# Editing a nanobody against the acyl carrier protein AcpP

Target, AcpP: MSDIAERVKKIVIDHLGVDAEKVSEGASFIDDLGADSLDTVELVMAFEEEFGVEIPDDAADSILTVGDAVKFIEKAQA

Starting nanobody, numbered sequentially along the chain: QVKLEESGGGLVQAGGSLRLSCAASERTVSDYVMAWFRQAPGAEREFVAVISRTGGTKYYADSVKGRFTISRDNAKVTVYLQMNNLKREDTAVYFCAVAATVRHLDLPENYEYWGQGTQVTVSS

All structures and binding effects below were computed, so they are presumably reasonable estimates but are not measurements.

## 1. Position 57

Changing binder threonine 57 to phenylalanine, in CDR2, reduced predicted binding relative to the starting design, which remained the baseline. Thr57 had rested against target Val41 and Met45. The ring left both for target Val44, Ile55, Pro56, Asp57 and Ala60, suggesting that it was too large for the original niche.

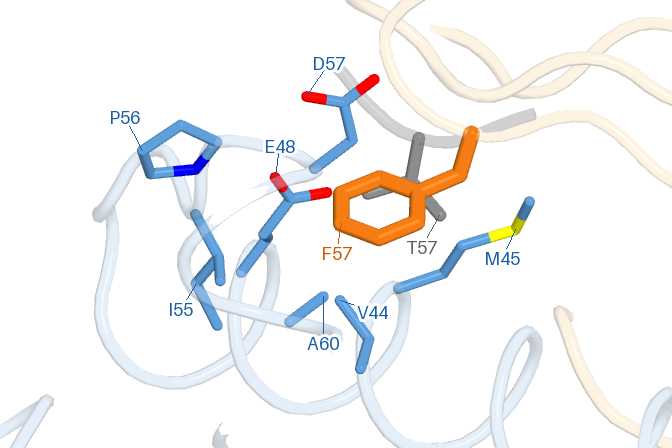
Threonine 57 to phenylalanine, with the old side chain in gray, the new one in orange, and target residues including Val44, Met45 and Ile55 in blue. These views use one predicted model apiece and draw its polar contacts as dashes; the text follows the consensus of the predictions, so the two can differ.

## 2. Position 102

The CDR3 edit valine 102 to alanine was predicted to diminish binding. Val102 had spanned Met45 and Ala46 on a target helix, whereas alanine reached only Met45. The shorter side chain probably left part of this hydrophobic surface uncovered.

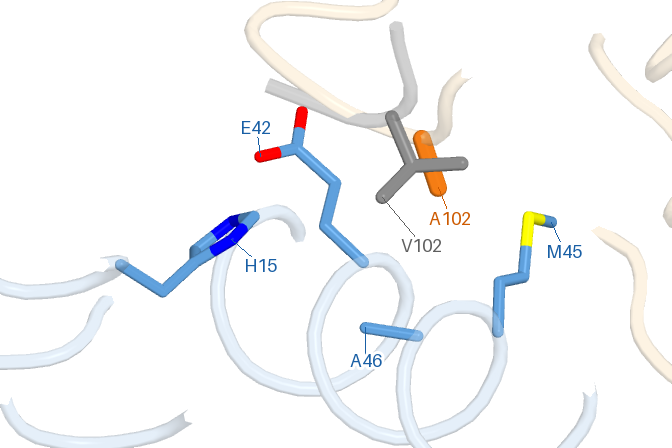
Valine 102 to alanine, with target His15, Glu42, Met45 and Ala46.

## 3. Position 33

With valine 33 to leucine in CDR1, predicted binding was greatly reduced. Valine had sat against target Met45, which leucine only grazed. Binder Arg53 gained a salt bridge to target Glu49, but this did not compensate. Since both side chains at 33 were hydrophobic, the likely problem was size or shape.

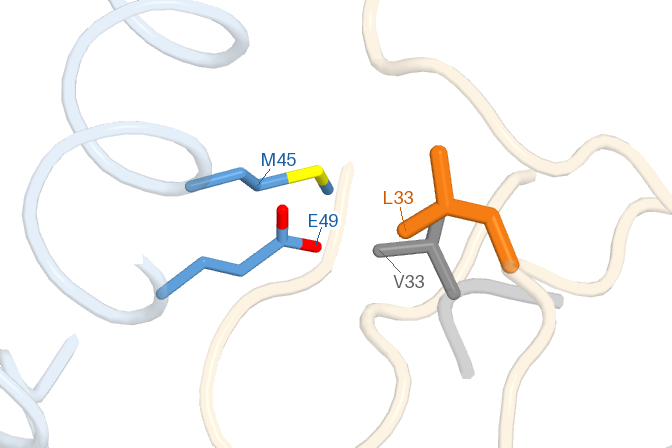
Valine 33 to leucine, with target Met45 and Glu49.

## 4. Positions 33 and 52

Pairing valine 33 to aspartate in CDR1 with serine 52 to arginine in CDR2 sharply reduced predicted binding. Both original residues had touched target Met45, and the variant could not be placed reliably on the target. Burying charges beside a methionine is plausibly costly, although neither edit was tested alone.

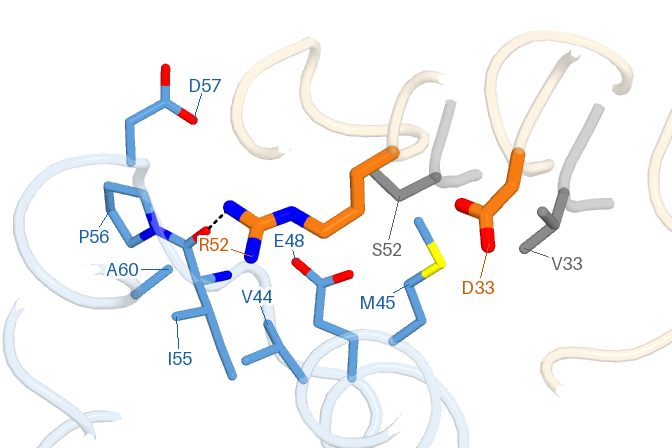
Serine 52 to arginine and valine 33 to aspartate, with target residues including Val44, Met45 and Glu48.

## 5. Positions 57 and 105

Threonine 57 to methionine in CDR2, together with leucine 105 to histidine in CDR3, was predicted to diminish binding greatly. Thr57 had contacted target Val41 and Met45, while Leu105 had lain against target Glu42 and Met45 and hydrogen-bonded to Glu42 through its backbone. No dependable binding arrangement emerged. Either the longer chain or the polar ring could have disturbed the fit around Met45.

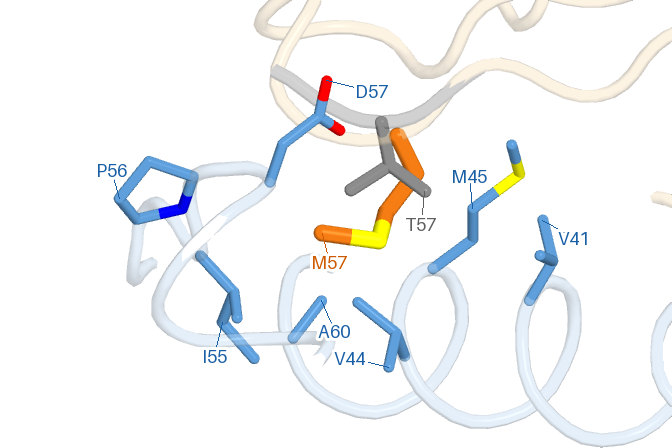
Threonine 57 to methionine, with the variant laid onto the earlier design's pose beside target Val41, Val44 and Met45.

## 6. Position 57

Changing threonine 57 to valine in CDR2 improved predicted binding, and this variant became the baseline. Valine kept the contact with target Val41 and gave up the one with Met45. It has nearly the shape of threonine, with a methyl in place of the hydroxyl, so the gain probably came from matching a nonpolar surface without adding bulk.

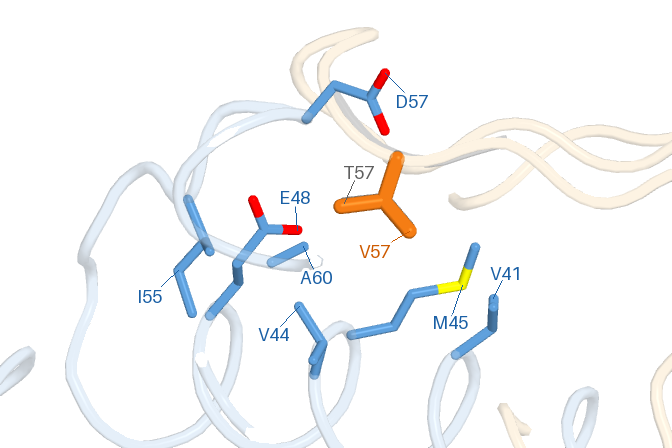
Threonine 57 to valine, with target residues including Val41, Val44 and Met45.

## 7. Position 105

After the CDR3 edit leucine 105 to arginine, predicted binding was severely reduced. Leucine had covered target Glu42 and Met45, but the arginine variant had no trustworthy placement. Although a nearby glutamate might seem to invite a positive charge, the long, charged side chain apparently suited this partly hydrophobic spot poorly.

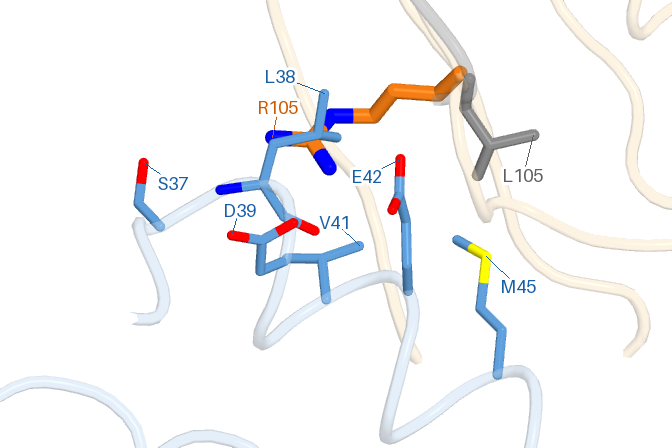
Leucine 105 to arginine, with the variant laid onto the earlier design's pose beside target Leu38, Glu42 and Met45.

## 8. Positions 52 and 105

This variant combined serine 52 to leucine in CDR2 with leucine 105 to proline in CDR3, and predicted binding was greatly reduced. Both original residues had contacted target Met45, and the new complex was too uncertain to interpret. Leucine added bulk at 52, while proline removed the backbone NH at 105 available to target Glu42. This variant alone could not separate their effects.

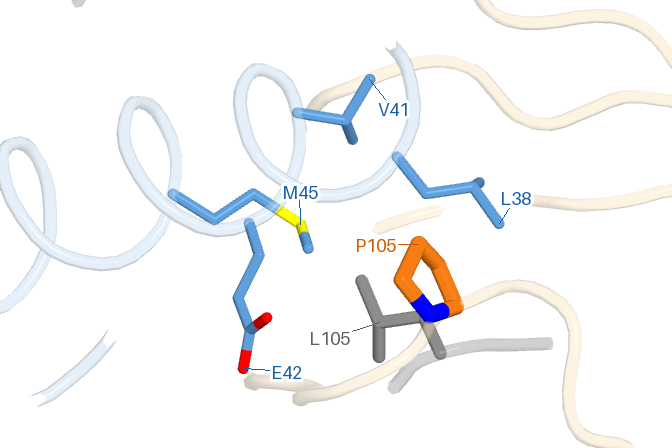
Leucine 105 to proline, with target Leu38, Val41, Glu42 and Met45.

## 9. Position 106

Aspartate 106 to asparagine, in CDR3, left predicted binding essentially unchanged, and the baseline kept aspartate. Both similarly sized side chains leaned on target Leu38, suggesting that the negative charge mattered little here.

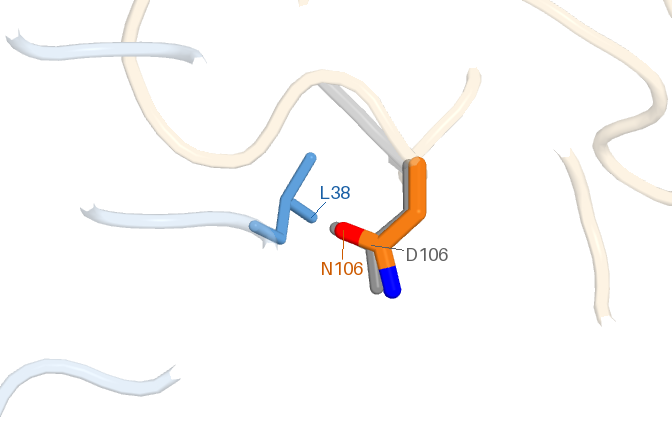
Aspartate 106 to asparagine, with target Leu38.

## 10. Position 59

With tyrosine 59 to phenylalanine in CDR2, predicted binding was about the same, so tyrosine stayed. Removing the hydroxyl eliminated a hydrogen bond to target Ser37, but the ring still lay across target Ser37, Leu38 and Val41. The ring therefore seemed to contribute more than the hydrogen bond.

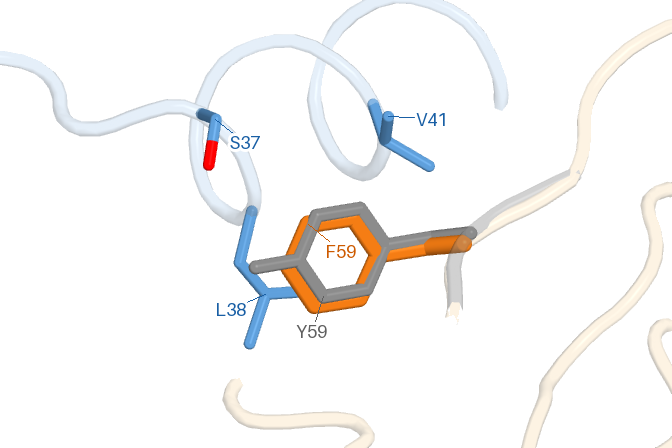
Tyrosine 59 to phenylalanine, with target Ser37, Leu38 and Val41.

## 11. Positions 52 and 59

The CDR2 edits serine 52 to glycine and tyrosine 59 to leucine were predicted to diminish binding sharply. Ser52 had rested on target Met45, whereas glycine merely brushed Met45 and Glu48. Leu59 retained target Leu38 and Val41 but lost Ser37. New contacts from binder Thr54 to target Glu48, and from binder Val57 to target Val44 and Met45, did not compensate. Either smaller residue may have loosened the fit.

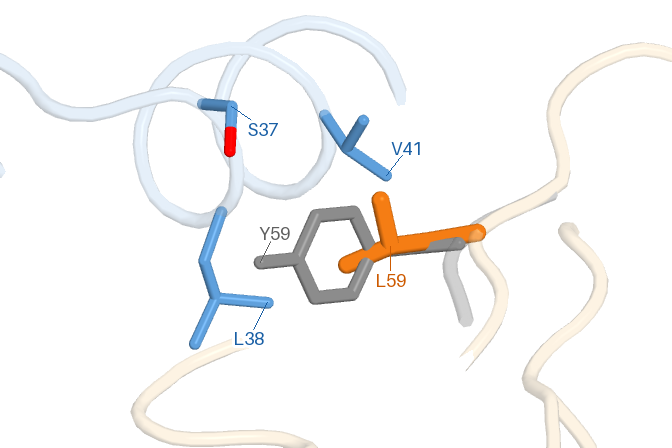
Tyrosine 59 to leucine, with target Ser37, Leu38 and Val41.

## 12. Positions 53 and 57

Arginine 53 to serine and valine 57 to threonine, both in CDR2, together reduced predicted binding. The baseline's Arg53 had touched target Glu49, while serine found no consistent partner. Thr57 traded target Val41 for Val44, Met45 and a hydrogen bond to the Ile55 backbone. The result agreed with the preference for valine in variant 6, although losing arginine may also have contributed.

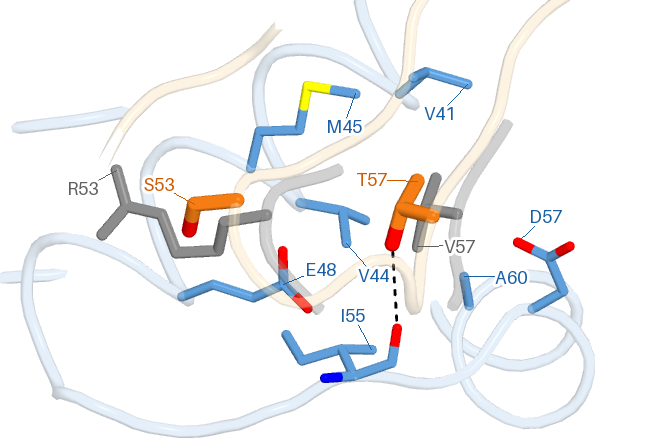
Valine 57 to threonine and arginine 53 to serine, with target residues including Val41, Val44, Met45 and Ile55.

## 13. Positions 33, 52 and 54

Valine 33 to glutamate in CDR1 accompanied serine 52 to isoleucine and threonine 54 to lysine in CDR2, and predicted binding was greatly reduced. Val33 and Ser52 had bordered target Met45, while Thr54 had hydrogen-bonded to target Glu48 and touched target Glu54. The variant's position on the target was unresolved. Charge and crowding near Met45 were possible causes, as was replacing the hydroxyl at binder position 54.

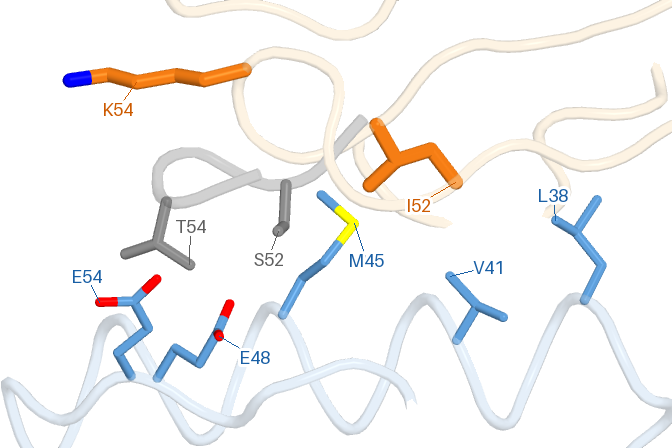
Serine 52 to isoleucine and threonine 54 to lysine, with target residues including Met45, Glu48 and Glu54.

## 14. Positions 56, 104 and 105

Combining glycine 56 to leucine in CDR2 with histidine 104 to asparagine and leucine 105 to histidine in CDR3 strongly reduced predicted binding. The baseline had backbone hydrogen bonds from Gly56 to target Asp57, and from His104 and Leu105 to target Glu42. The variant sat differently, with Leu56 against target Gly26, Ala27 and Asp32 and neither edited CDR3 residue in stable contact. Together, the edits apparently unseated anchors in both loops.

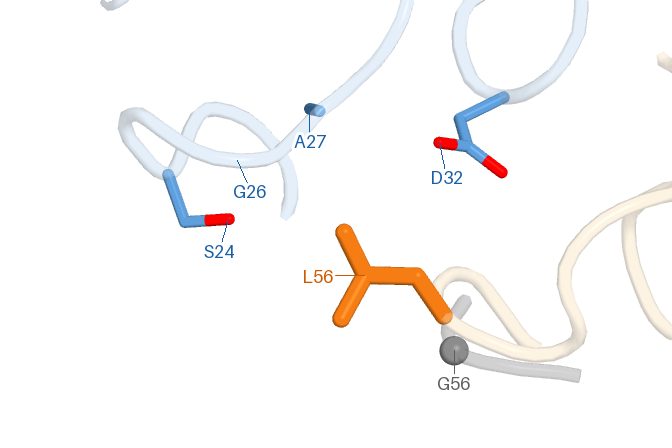
Glycine 56 to leucine, with the old binder laid onto the new pose beside target Ser24, Gly26, Ala27 and Asp32.

## 15. Positions 59, 102 and 103

Tyrosine 59 to aspartate in CDR2, plus valine 102 to asparagine and arginine 103 to tyrosine in CDR3, was predicted to diminish binding severely. Asp59 kept a hydrogen bond to target Ser37 and added one to the Leu38 backbone. Asn102 stayed on target Met45 but exchanged Ala46 for a hydrogen bond to Glu49. Tyr103 retained target His15 and lost Asp14. The added hydrogen bonds presumably could not offset the loss of nonpolar coverage and of the Asp14 contact.

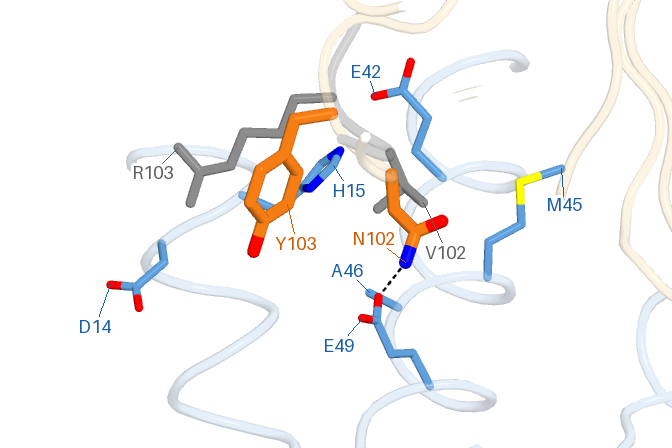
Valine 102 to asparagine and arginine 103 to tyrosine, with target residues including Asp14, His15, Met45 and Glu49.

## 16. Positions 54 and 103

Threonine 54 to serine in CDR2 and arginine 103 to lysine in CDR3 were predicted to boost binding, and both joined Val57 in the baseline. Ser54 preserved the hydrogen bond to target Glu48 and the contact with target Glu54. Lys103 still touched target His15 and hydrogen-bonded to the Asp14 backbone, though it no longer nestled against Asp14. Such similar contacts did not explain the gain or identify which edit supplied it.

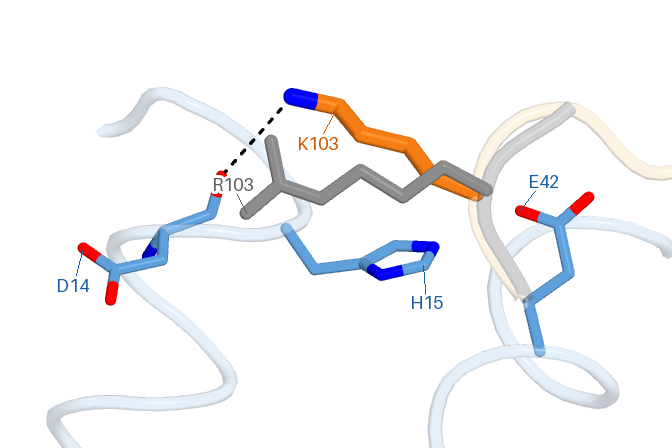
Arginine 103 to lysine, with target Asp14, His15 and Glu42.

## 17. Positions 56 and 59

With glycine 56 to tyrosine and tyrosine 59 to arginine in CDR2, predicted binding was greatly reduced. Tyr56 met target Pro56 but lost glycine's main-chain hydrogen bond with target Asp57. Arg59 still hydrogen-bonded to target Ser37 and touched Leu38, but left Val41. The loop may have needed glycine's backbone freedom, the flat ring at 59, or both.

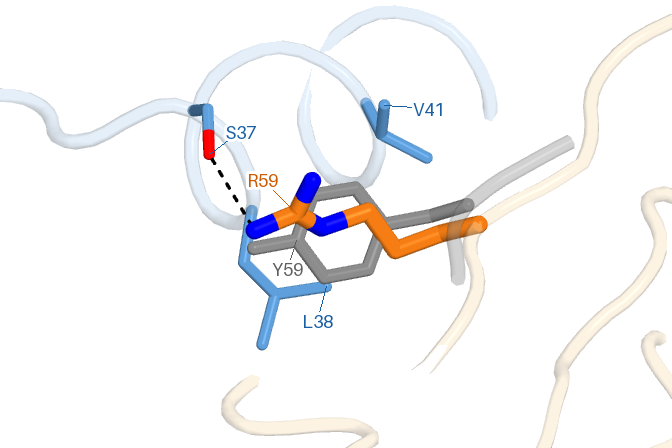
Tyrosine 59 to arginine, with target Ser37, Leu38 and Val41.

## 18. Positions 29, 32 and 105

Valine 29 to alanine and tyrosine 32 to lysine in CDR1, together with leucine 105 to proline in CDR3, improved predicted binding, and all were carried forward. Neither CDR1 position contacted the target consistently, before or after. Pro105 lay against target Leu38 and Glu42, giving up Met45 and the backbone hydrogen bond to Glu42. Binder Lys103 swapped its hydrogen bond to the target Asp14 backbone for a salt bridge with that residue, and binder Tyr59 lost its hydrogen bond to target Ser37.

Proline may have stiffened CDR3 in a useful shape, but indirect effects from CDR1 were also possible. Its tolerance here made leucine at 52 the likelier problem in variant 8, although the backgrounds differed.

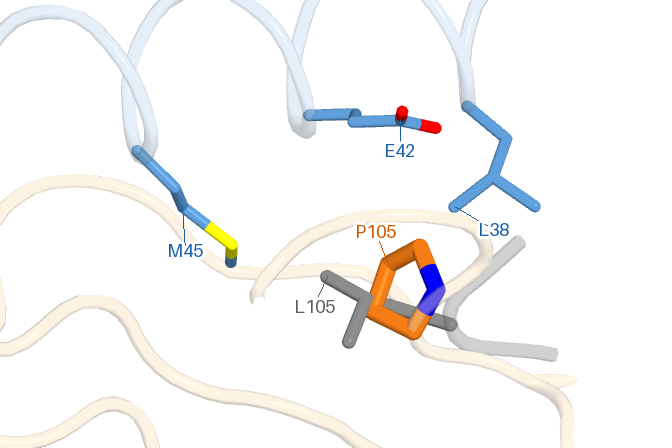
Leucine 105 to proline, with target Leu38, Glu42 and Met45.

## The resulting design

The best design overall was variant 18: QVKLEESGGGLVQAGGSLRLSCAASERTASDKVMAWFRQAPGAEREFVAVISRSGGVKYYADSVKGRFTISRDNAKVTVYLQMNNLKREDTAVYFCAVAATVKHPDLPENYEYWGQGTQVTVSS

It differed from the start by Ala29, Lys32, Ser54, Val57, Lys103 and Pro105. Its predicted binding was greatly improved over the starting design, and its interface was modelled with confidence.

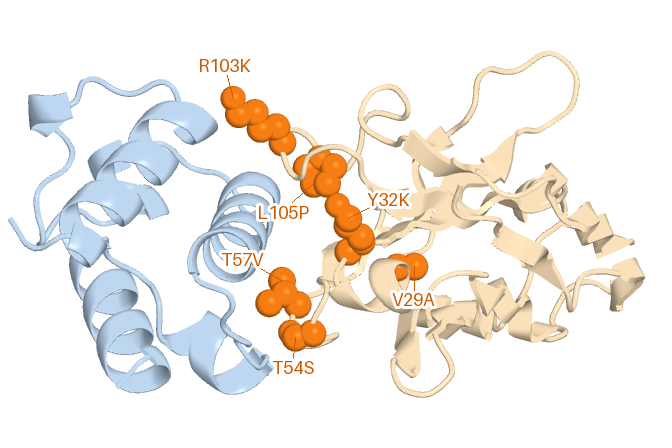
The whole final complex, with the target in pale blue, the binder in pale orange and side chains that differ from the start as orange spheres.

## What AcpP wants from a binder

The predictions favored a close, uncharged fit around target Met45, supplied by binder Val33, Val50, Ser52 and Val102. Valine did better than leucine at 33 and alanine at 102. Every replacement of Ser52 fared poorly, though always alongside other edits. Nearby, target Val41 and Val44 were best served by compact, nonpolar valine at binder position 57. Target Ser37, Leu38 and Val41 appeared to favor an aromatic ring at binder position 59, with the hydroxyl optional.

Around this core, the favored designs kept backbone hydrogen bonds from binder Gly56 to target Asp57 and from binder His104 to target Glu42. They also had a small hydroxyl side chain at 54 near target Glu48, arginine at 53 beside it, and a positive side chain at 103 near target Asp14. Binder position 105 accommodated nonpolar leucine or, in the final combination, proline, while 106 accepted aspartate or asparagine.

The predictions argued against a bulky ring at binder position 57 and arginine at 105. Combined edits also cautioned against charge at 33, histidine at 105 and large replacements for Gly56. Although this target surface is rich in acidic residues, extra hydrogen bonds and salt bridges did not rescue predicted binding when the hydrophobic fit was disturbed.